# A nanobody against a Saprospiraceae acyl carrier protein

The target, an acyl carrier protein from a Saprospiraceae bacterium: MKTHILQYLSYILGRPAQQIYSSDSLENDLQLDSIDRMDLIFKLENMFGVELSADEIEKVNTVDDLCFAFEHSHSLLTH

The starting nanobody, numbered sequentially rather than by an antibody scheme: QVKLQESGGGLVQPGGSLRLSCASSVPILSLNIMGWYRQAPGKQRELVAGIVRRGLKTYADSVKGRFTISRDDAKNTVFLQMNSLTTEDTAVYYCNARRVEYPITDQYWGQGTQVTVSS

Computed backbone of the complex, before any changes:
Amino acid sequence: MKTHILQYLSYILGRPAQQIYSSDSLENDLQLDSIDRMDLIFKLENMFGVELSADEIEKVNTVDDLCFAFEHSHSLLTH
Amino acid sequence: QVKLQESGGGLVQPGGSLRLSCASSVPILSLNIMGWYRQAPGKQRELVAGIVRRGLKTYADSVKGRFTISRDDAKNTVFLQMNSLTTEDTAVYYCNARRVEYPITDQYWGQGTQVTVSS
């Protein structure tokens, strides 16, 4: 899951995946405004077939947060 | 093709209010994200406010508490209520809409409406 997220980020940012770090802030380090962040989240929802809650979306600030949100959401759907 | 038409811009004194409207040629329930960007002369276009179909709203720090974004699904219109305006709010305001479909987003822009805050 993290690998797919990084590959997709690499695609939309035009940056090699190895230059995208887990601690990168989506807004400050990757230059994605709040609408760009929501756009990204909705694309990943489509990719993984899940839907995040508003609380989960609000907690997504870094690449690591993004990965965590989707990994958690998949686990909840299976349980 | 989605068409967006802004209205409600104009000249207003500092401390005044304006309400911008963005009418869509398609149901806004079919659009995942709608929002307002602005661009002042010599500056980069910046996000002002956004609203998603699921109701989550976001605002730029510079407008929080003064601006309110809302939507009326029956009228296919998104609104930006702008209160306590200052000269720093002078810009062309653009409506933006996005239909998010993996792997590509379809993005639509209005023509812009001028807001001028001046004594």

The site centres on the target's helical stretch from Ser34 to Met47, which mixes hydrophobic residues (Ile35, Met38, Phe42) with charged ones (Asp36, Asp39, Lys43, Glu45). Target Tyr8 and Tyr11 lie on a neighbouring helix. Every structure and effect here is a computed prediction, unconfirmed by experiment. Each design is built from and compared with the template, the best sequence so far.

## CDR1 and CDR2 around target Phe42

Consider p.Arg54Met with p.Leu56Tyr. Binder Arg54 rests against target Phe42 and forms salt bridges with Glu45 and Glu51, while binder Leu56 touches target Ile57 and Glu58. Relative to the template, predicted affinity is lowered. Met54 keeps only Phe42, and Tyr56 shifts to target Met38. Losing the charge pairs is a plausible cause.

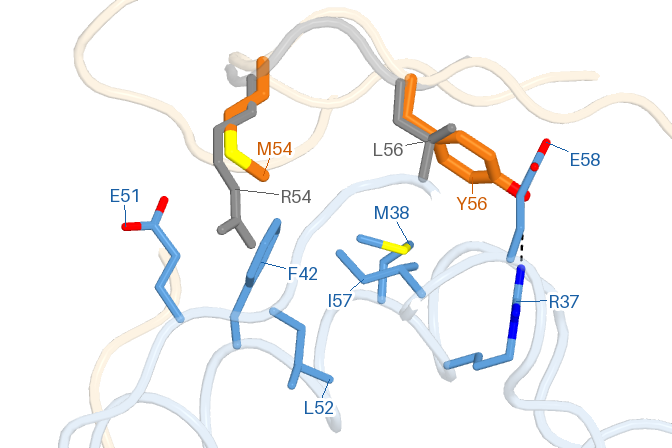
Substitutions p.Arg54Met and p.Leu56Tyr near target Met38, Phe42 and Glu51, with old side chains gray, new ones orange and target residues blue. The close-ups each come from a single predicted structure, whose polar contacts are dashed; some don't hold up in repeat predictions, and the text doesn't count them.

Next come p.Ile33Asp and p.Tyr102Met. Binder Ile33 nestles among target Ile35, Met38, Asp39 and Phe42, and binder Tyr102 meets target Tyr8 and Met47. The prediction is far worse, with no reliable placement of the binder. A carboxylate probably suits neither the hydrophobic patch nor Asp39.

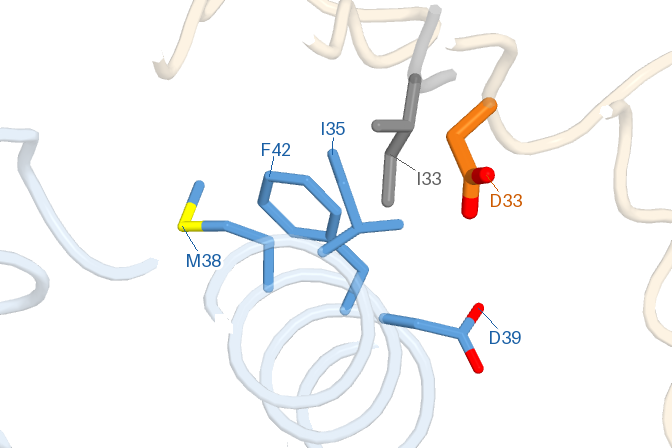
Substitution p.Ile33Asp beside target Ile35, Met38, Asp39 and Phe42.

The pair p.Ile33Asn and p.Arg54Tyr alters that same isoleucine and the salt-bridging arginine. It probably leaves the binder holding less tightly, as modelled. The binding geometry is again uncertain, so lost hydrophobic packing and lost charge are only suspects.

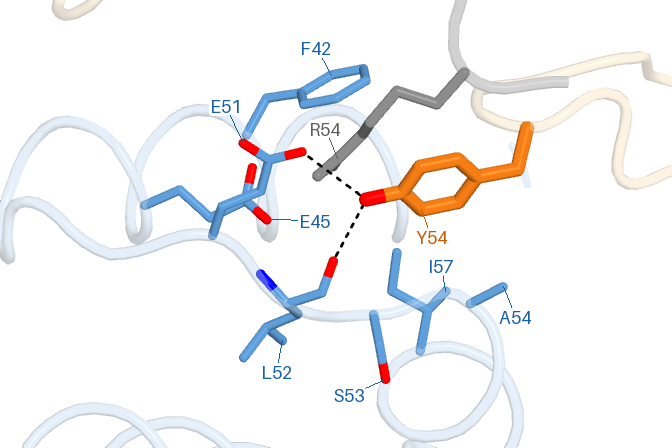
Substitution p.Arg54Tyr near target Phe42, Glu45 and Glu51.

## CDR3 and the glycines beside target Ile35

Take p.Val100Leu with p.Tyr102Phe. Binder Val100 lies against target Asp39, Phe42 and Lys43, and Tyr102 against target Tyr8 and Met47. Predicted affinity is essentially unchanged. Leu100 retains Phe42 and Lys43, and Phe102 keeps both partners, suggesting that the hydroxyl adds little here.

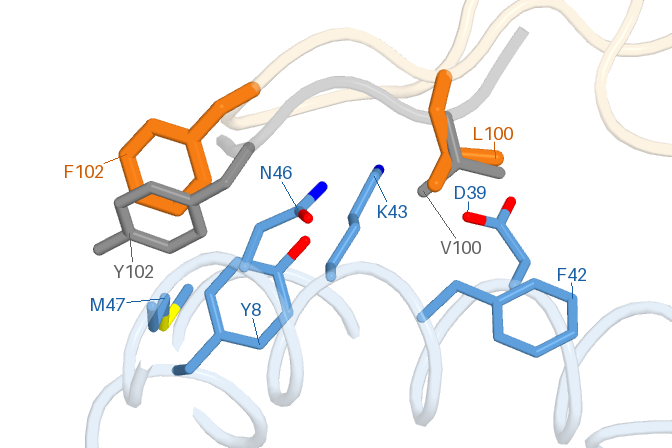
Substitutions p.Val100Leu and p.Tyr102Phe near target Tyr8, Phe42, Lys43 and Met47.

With p.Gly35Tyr and p.Thr105Ile, the binder replaces a glycine grazing target Ile35 and a threonine hydrogen-bonded to target Asp39 and Lys43. The computed result is far worse, and no dependable complex emerges. The ring may crowd the interface, and isoleucine cannot make threonine's side-chain hydrogen bonds.

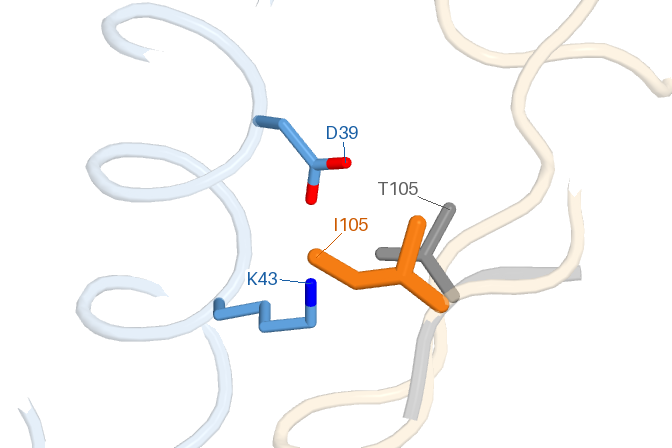
Substitution p.Thr105Ile, overlaid on the template's pose, beside target Asp39 and Lys43.

Another design combines p.Gly50Arg, p.Val100Gly and p.Pro103Ile. Binder Gly50 skims target Ile35, Val100 sits against target Phe42 and its neighbours, and Pro103 makes a backbone hydrogen bond to target Tyr8. Binding is expected to be much weaker. The binder's position is unresolved, though added bulk at 50 and a looser CDR3 could both contribute.

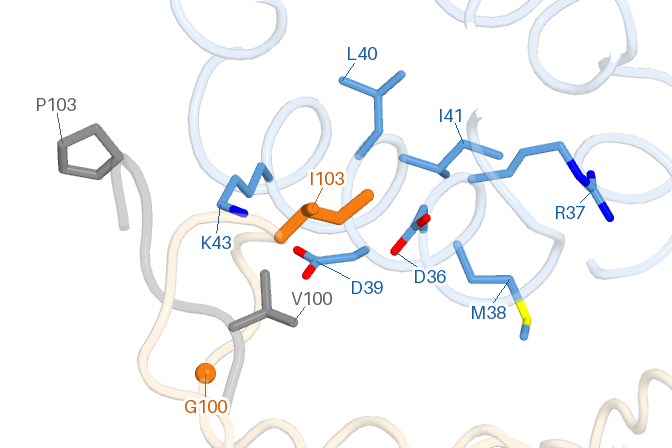
Substitutions p.Pro103Ile and p.Val100Gly, overlaid on the template's pose, with target Asp36, Asp39 and Lys43.

## The CDR3 tip and target Tyr8

Consider p.Arg99His with p.Pro103Phe. Binder Arg99 has no consistent partner, and Pro103 has its backbone bond to target Tyr8. Predicted affinity rises, and this design becomes the template. His99 brushes target Asp39 and Lys43, and the Phe103 backbone bonds to target Tyr11. Binder Tyr102 takes over the Tyr8 bond, and binder Asn32 gains hydrogen bonds to target Asp39. The loop seems to settle differently, though neither substitution can be credited alone.

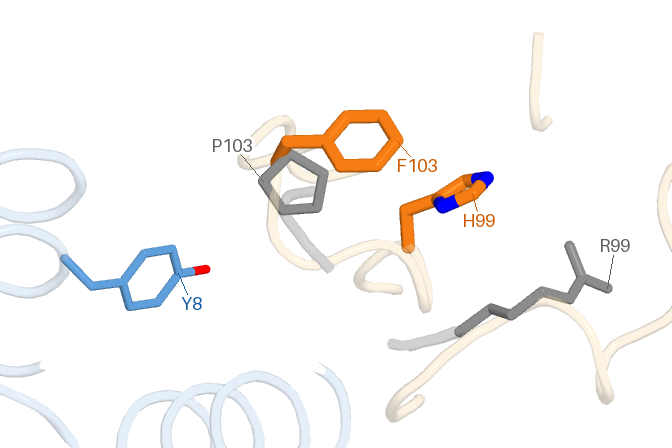
Substitutions p.Pro103Phe and p.Arg99His with target Tyr8.

Now come p.Glu101Pro and p.Tyr102Gly. Binder Glu101 lightly touches target Lys43 and Asn46, while Tyr102 packs against target Tyr8, Lys43 and Met47. The prediction is worse. Gly102 keeps the backbone bond to Tyr8 but loses the packing, which probably matters, and Pro101 only grazes Lys43.

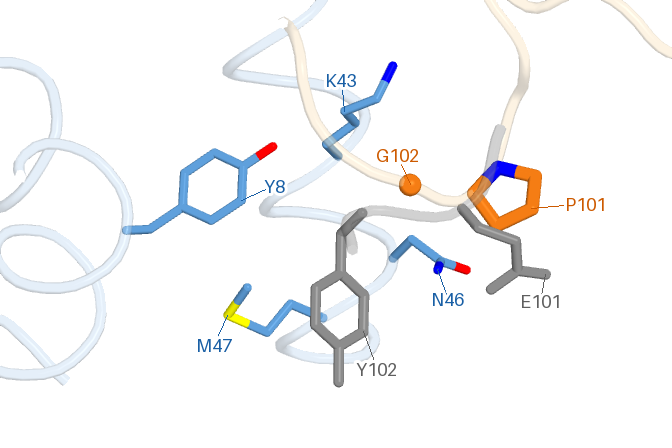
Substitutions p.Tyr102Gly and p.Glu101Pro near target Tyr8, Lys43, Asn46 and Met47.

The trio p.Gly50Phe, p.Tyr102Phe and p.Phe103His changes the glycine near target Ile35 and the residues bonded to target Tyr8 and Tyr11. It is expected to loosen binding. Phe50 reaches target Ser34, Ile35 and Met38, but both backbone bonds vanish, as do binder Asn32's bonds to target Asp39. Since Phe102 was tolerated earlier, the other two substitutions are likelier causes.

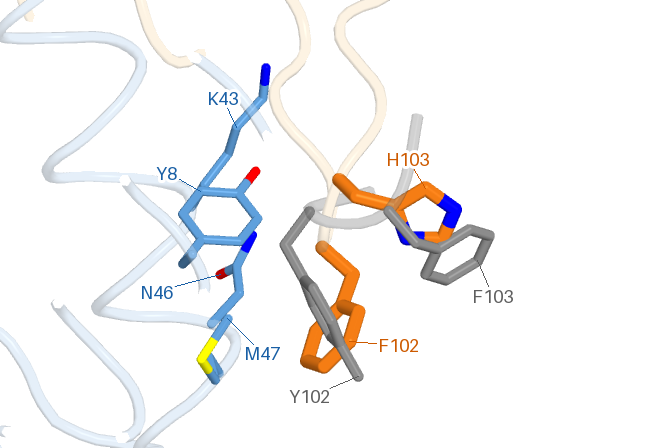
Substitutions p.Tyr102Phe and p.Phe103His near target Tyr8, Lys43 and Met47.

Take p.Arg98Leu with p.Thr105Pro. Binder Arg98 forms a salt bridge with target Asp36 and touches Asp39, while Thr105 now leans on target Tyr11. Predicted affinity falls sharply, and the complex cannot be modelled with confidence. Leucine cannot pair with an acid, and proline may distort the loop.

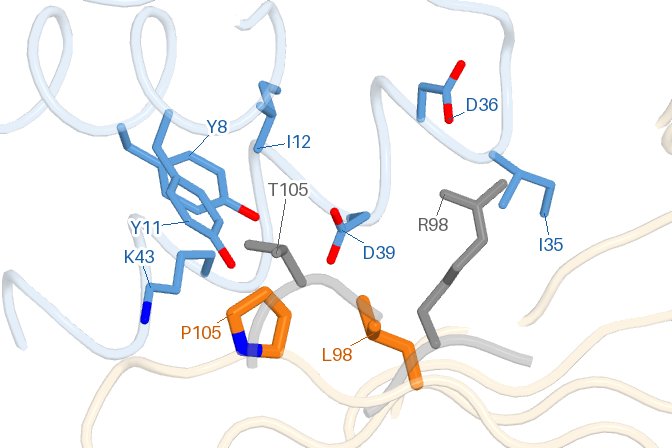
Substitutions p.Arg98Leu and p.Thr105Pro near target Tyr11, Asp36 and Asp39.

Next are p.Val52Thr and p.Tyr102Pro. Binder Val52 contacts target Met38 and Phe42, and Tyr102 target Tyr8, Lys43 and Met47. The computed result is better, and both pass into the template. Thr52 keeps valine's partners. Pro102 keeps tyrosine's and adds target Asn46, while binder Phe103 gains packing against target Tyr8. Proline may hold the tip in a shape that fits.

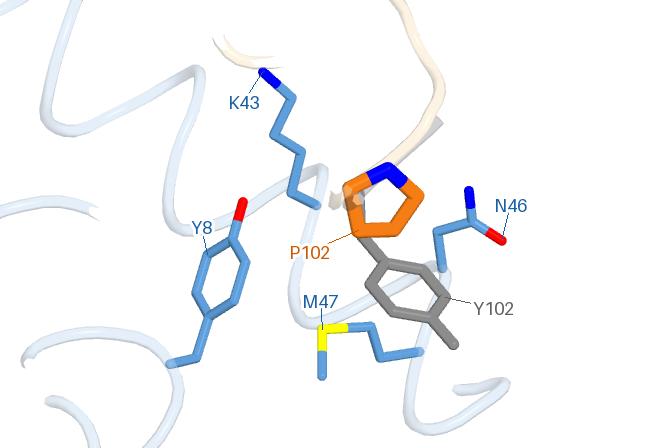
Substitution p.Tyr102Pro among target Tyr8, Lys43, Asn46 and Met47.

## The acidic patch and the target's tyrosines

Substitutions p.Arg98Met and p.Phe103Tyr alter the binder's salt bridge to target Asp36 and its ring against target Tyr8 and Tyr11. They probably weaken binding, as modelled. Tyr103 keeps both partners, and Met98 still touches target Ile35 and Asp39, so the missing salt bridge is a reasonable suspect.

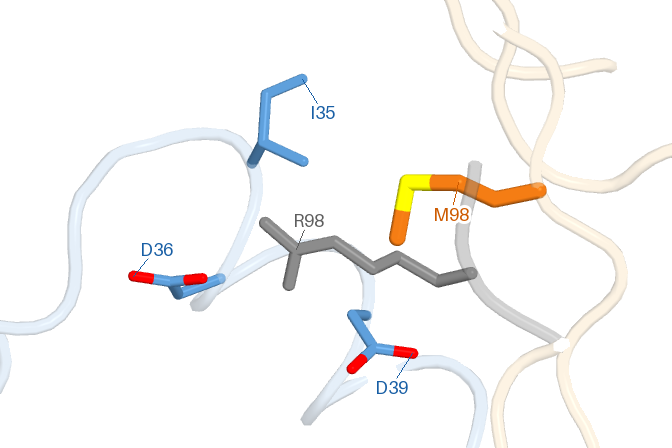
Substitution p.Arg98Met beside target Ile35, Asp36 and Asp39.

Consider p.Ile33Tyr, again with p.Phe103Tyr at the target's tyrosines. Binder Ile33 currently touches target Ile35, Met38 and Asp39. Predicted affinity drops. Tyr33 retains only Ile35, suggesting a poor fit, while Tyr103 adds target Met47. Because Tyr103 appears in both weaker designs, it may share the blame.

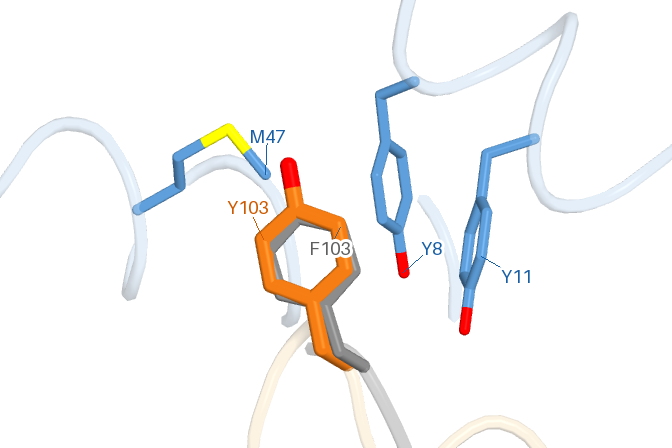
Substitution p.Phe103Tyr near target Tyr8, Tyr11 and Met47.

Then come p.Leu31Phe, p.Lys57Glu and p.Ile104Leu. Binder Leu31 and Lys57 have no lasting target contact, and the Ile104 backbone bonds to target Lys43. The prediction is better, making this the template. Phe31 and Glu57 also lack partners, and Leu104 merely brushes Lys43. The contacts do not explain the gain.

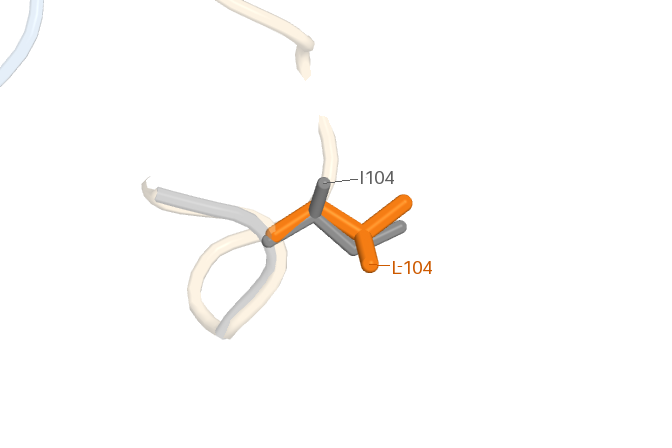
Substitution p.Ile104Leu, with no target residue close enough to draw.

## Along the length of CDR3

The set p.Pro102Gly, p.Leu104Glu and p.Thr105Ile replaces a proline bonded to target Tyr8 and packed against Asn46 and Met47, plus two residues that graze target Lys43. Binding is expected to be far weaker. Glu104 reaches target Tyr11 and Ile105 reaches Ile12, but Gly102 loses all of proline's partners. Flexibility may outweigh the new contacts.

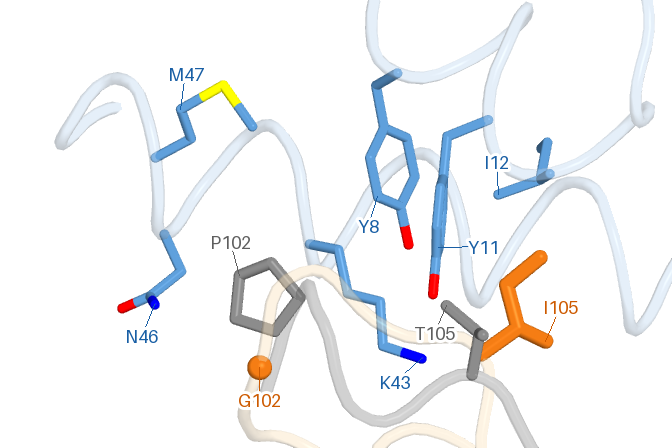
Substitutions p.Thr105Ile and p.Pro102Gly near target Tyr8, Tyr11, Ile12 and Met47.

Take p.Ile33Val with p.Arg98Lys. Both old residues touch target Ile35 and Asp39, with Ile33 also reaching Met38 and Arg98 pairing with Asp36. Predicted affinity is lowered. Lys98 preserves the salt bridge, but Val33 loses Met38. Either the shorter side chain or the missing guanidinium group could be responsible.

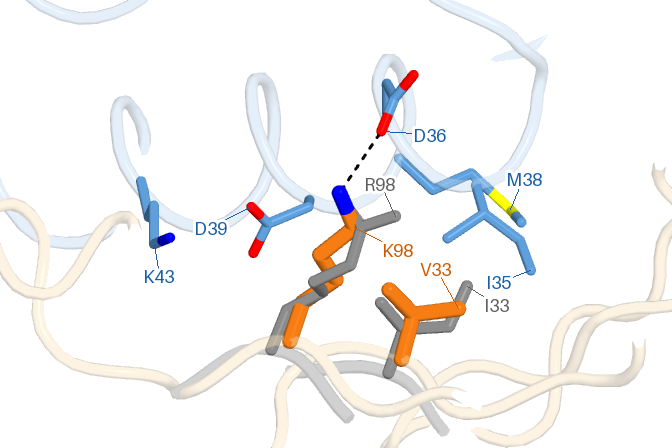
Substitutions p.Arg98Lys and p.Ile33Val near target Ile35, Asp36, Met38 and Asp39.

Now p.Arg98Lys joins p.Pro102Arg and p.Phe103Trp, altering the binder's contacts with target Asp36, Met47 and both tyrosines. The computed result is far worse. Most contacts survive, including the salt bridge, so they explain little. Arg102 gives up proline's rigidity and lies against the like-charged target Lys43, which may be costly.

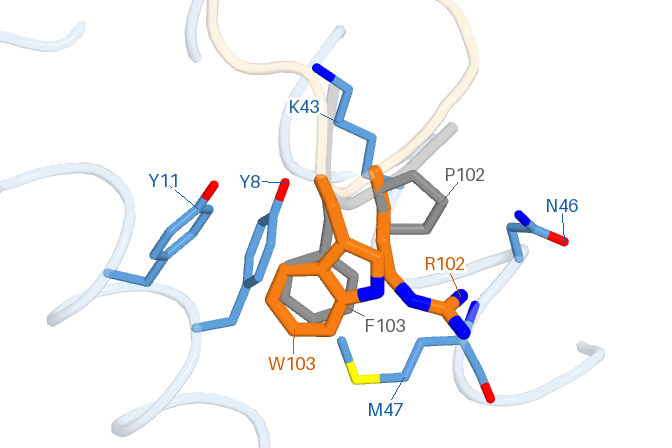
Substitutions p.Pro102Arg and p.Phe103Trp near target Tyr8, Tyr11, Lys43 and Met47.

Consider p.His99Arg, p.Glu101Pro and p.Pro102Gly. Binder His99 has a backbone bond to target Lys43, Glu101 skims that lysine, and Pro102 meets target Tyr8, Asn46 and Met47. They are expected to loosen binding greatly. Arg99 loses the bond, Pro101 only grazes Asn46, and Gly102 keeps just its Tyr8 bond. Moving proline one position apparently fails to replace its role.

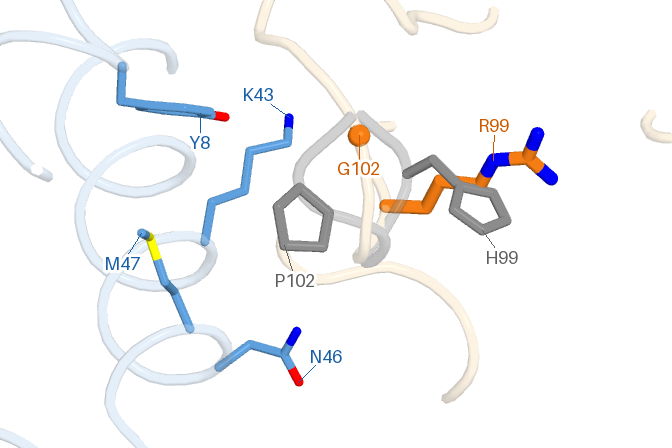
Substitutions p.Pro102Gly and p.His99Arg near target Tyr8, Lys43, Asn46 and Met47.

## What the target wants

The best design carries p.Leu31Phe, p.Val52Thr, p.Lys57Glu, p.Arg99His, p.Tyr102Pro, p.Pro103Phe and p.Ile104Leu. It is predicted to bind far better than the starting nanobody, with a confidently modelled interface.

Its sequence: QVKLQESGGGLVQPGGSLRLSCASSVPILSFNIMGWYRQAPGKQRELVAGITRRGLETYADSVKGRFTISRDDAKNTVFLQMNSLTTEDTAVYYCNARHVEPFLTDQYWGQGTQVTVSS

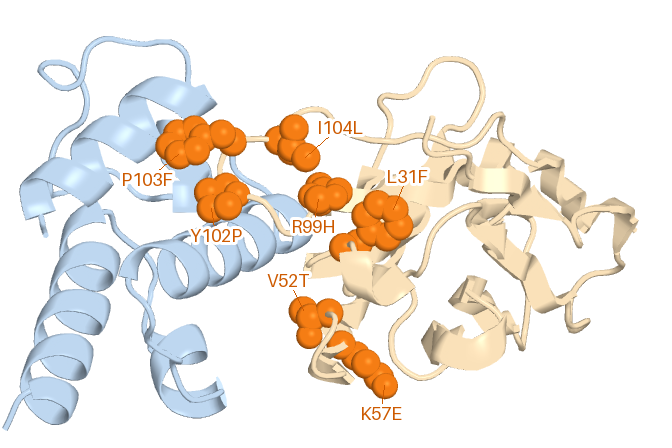
The final complex, with the target pale blue, the binder pale orange and side chains that differ from the start as orange spheres.

Since substitutions always come in groups, preferences at single positions remain inferences. The predictions favor a compact hydrophobic centre, with binder Ile33, Tyr37 and Leu47 around target Ile35, and valine or threonine at 52 against target Met38 and Phe42. They favor arginine at 54 for target Glu45 and Glu51, and at 98 for target Asp36, with binder Asn32 bonding to target Asp39. In CDR3 they favor His99 beside target Lys43, Pro102 against target Asn46 and Met47, and Phe103 against target Tyr8 and Tyr11.

They disfavor designs with polar, smaller or aromatic residues at binder position 33, bulk at glycines 35 and 50, or replacements for either arginine, even lysine at 98. Glycine at 102 accompanies weaker predicted binding every time it is tried.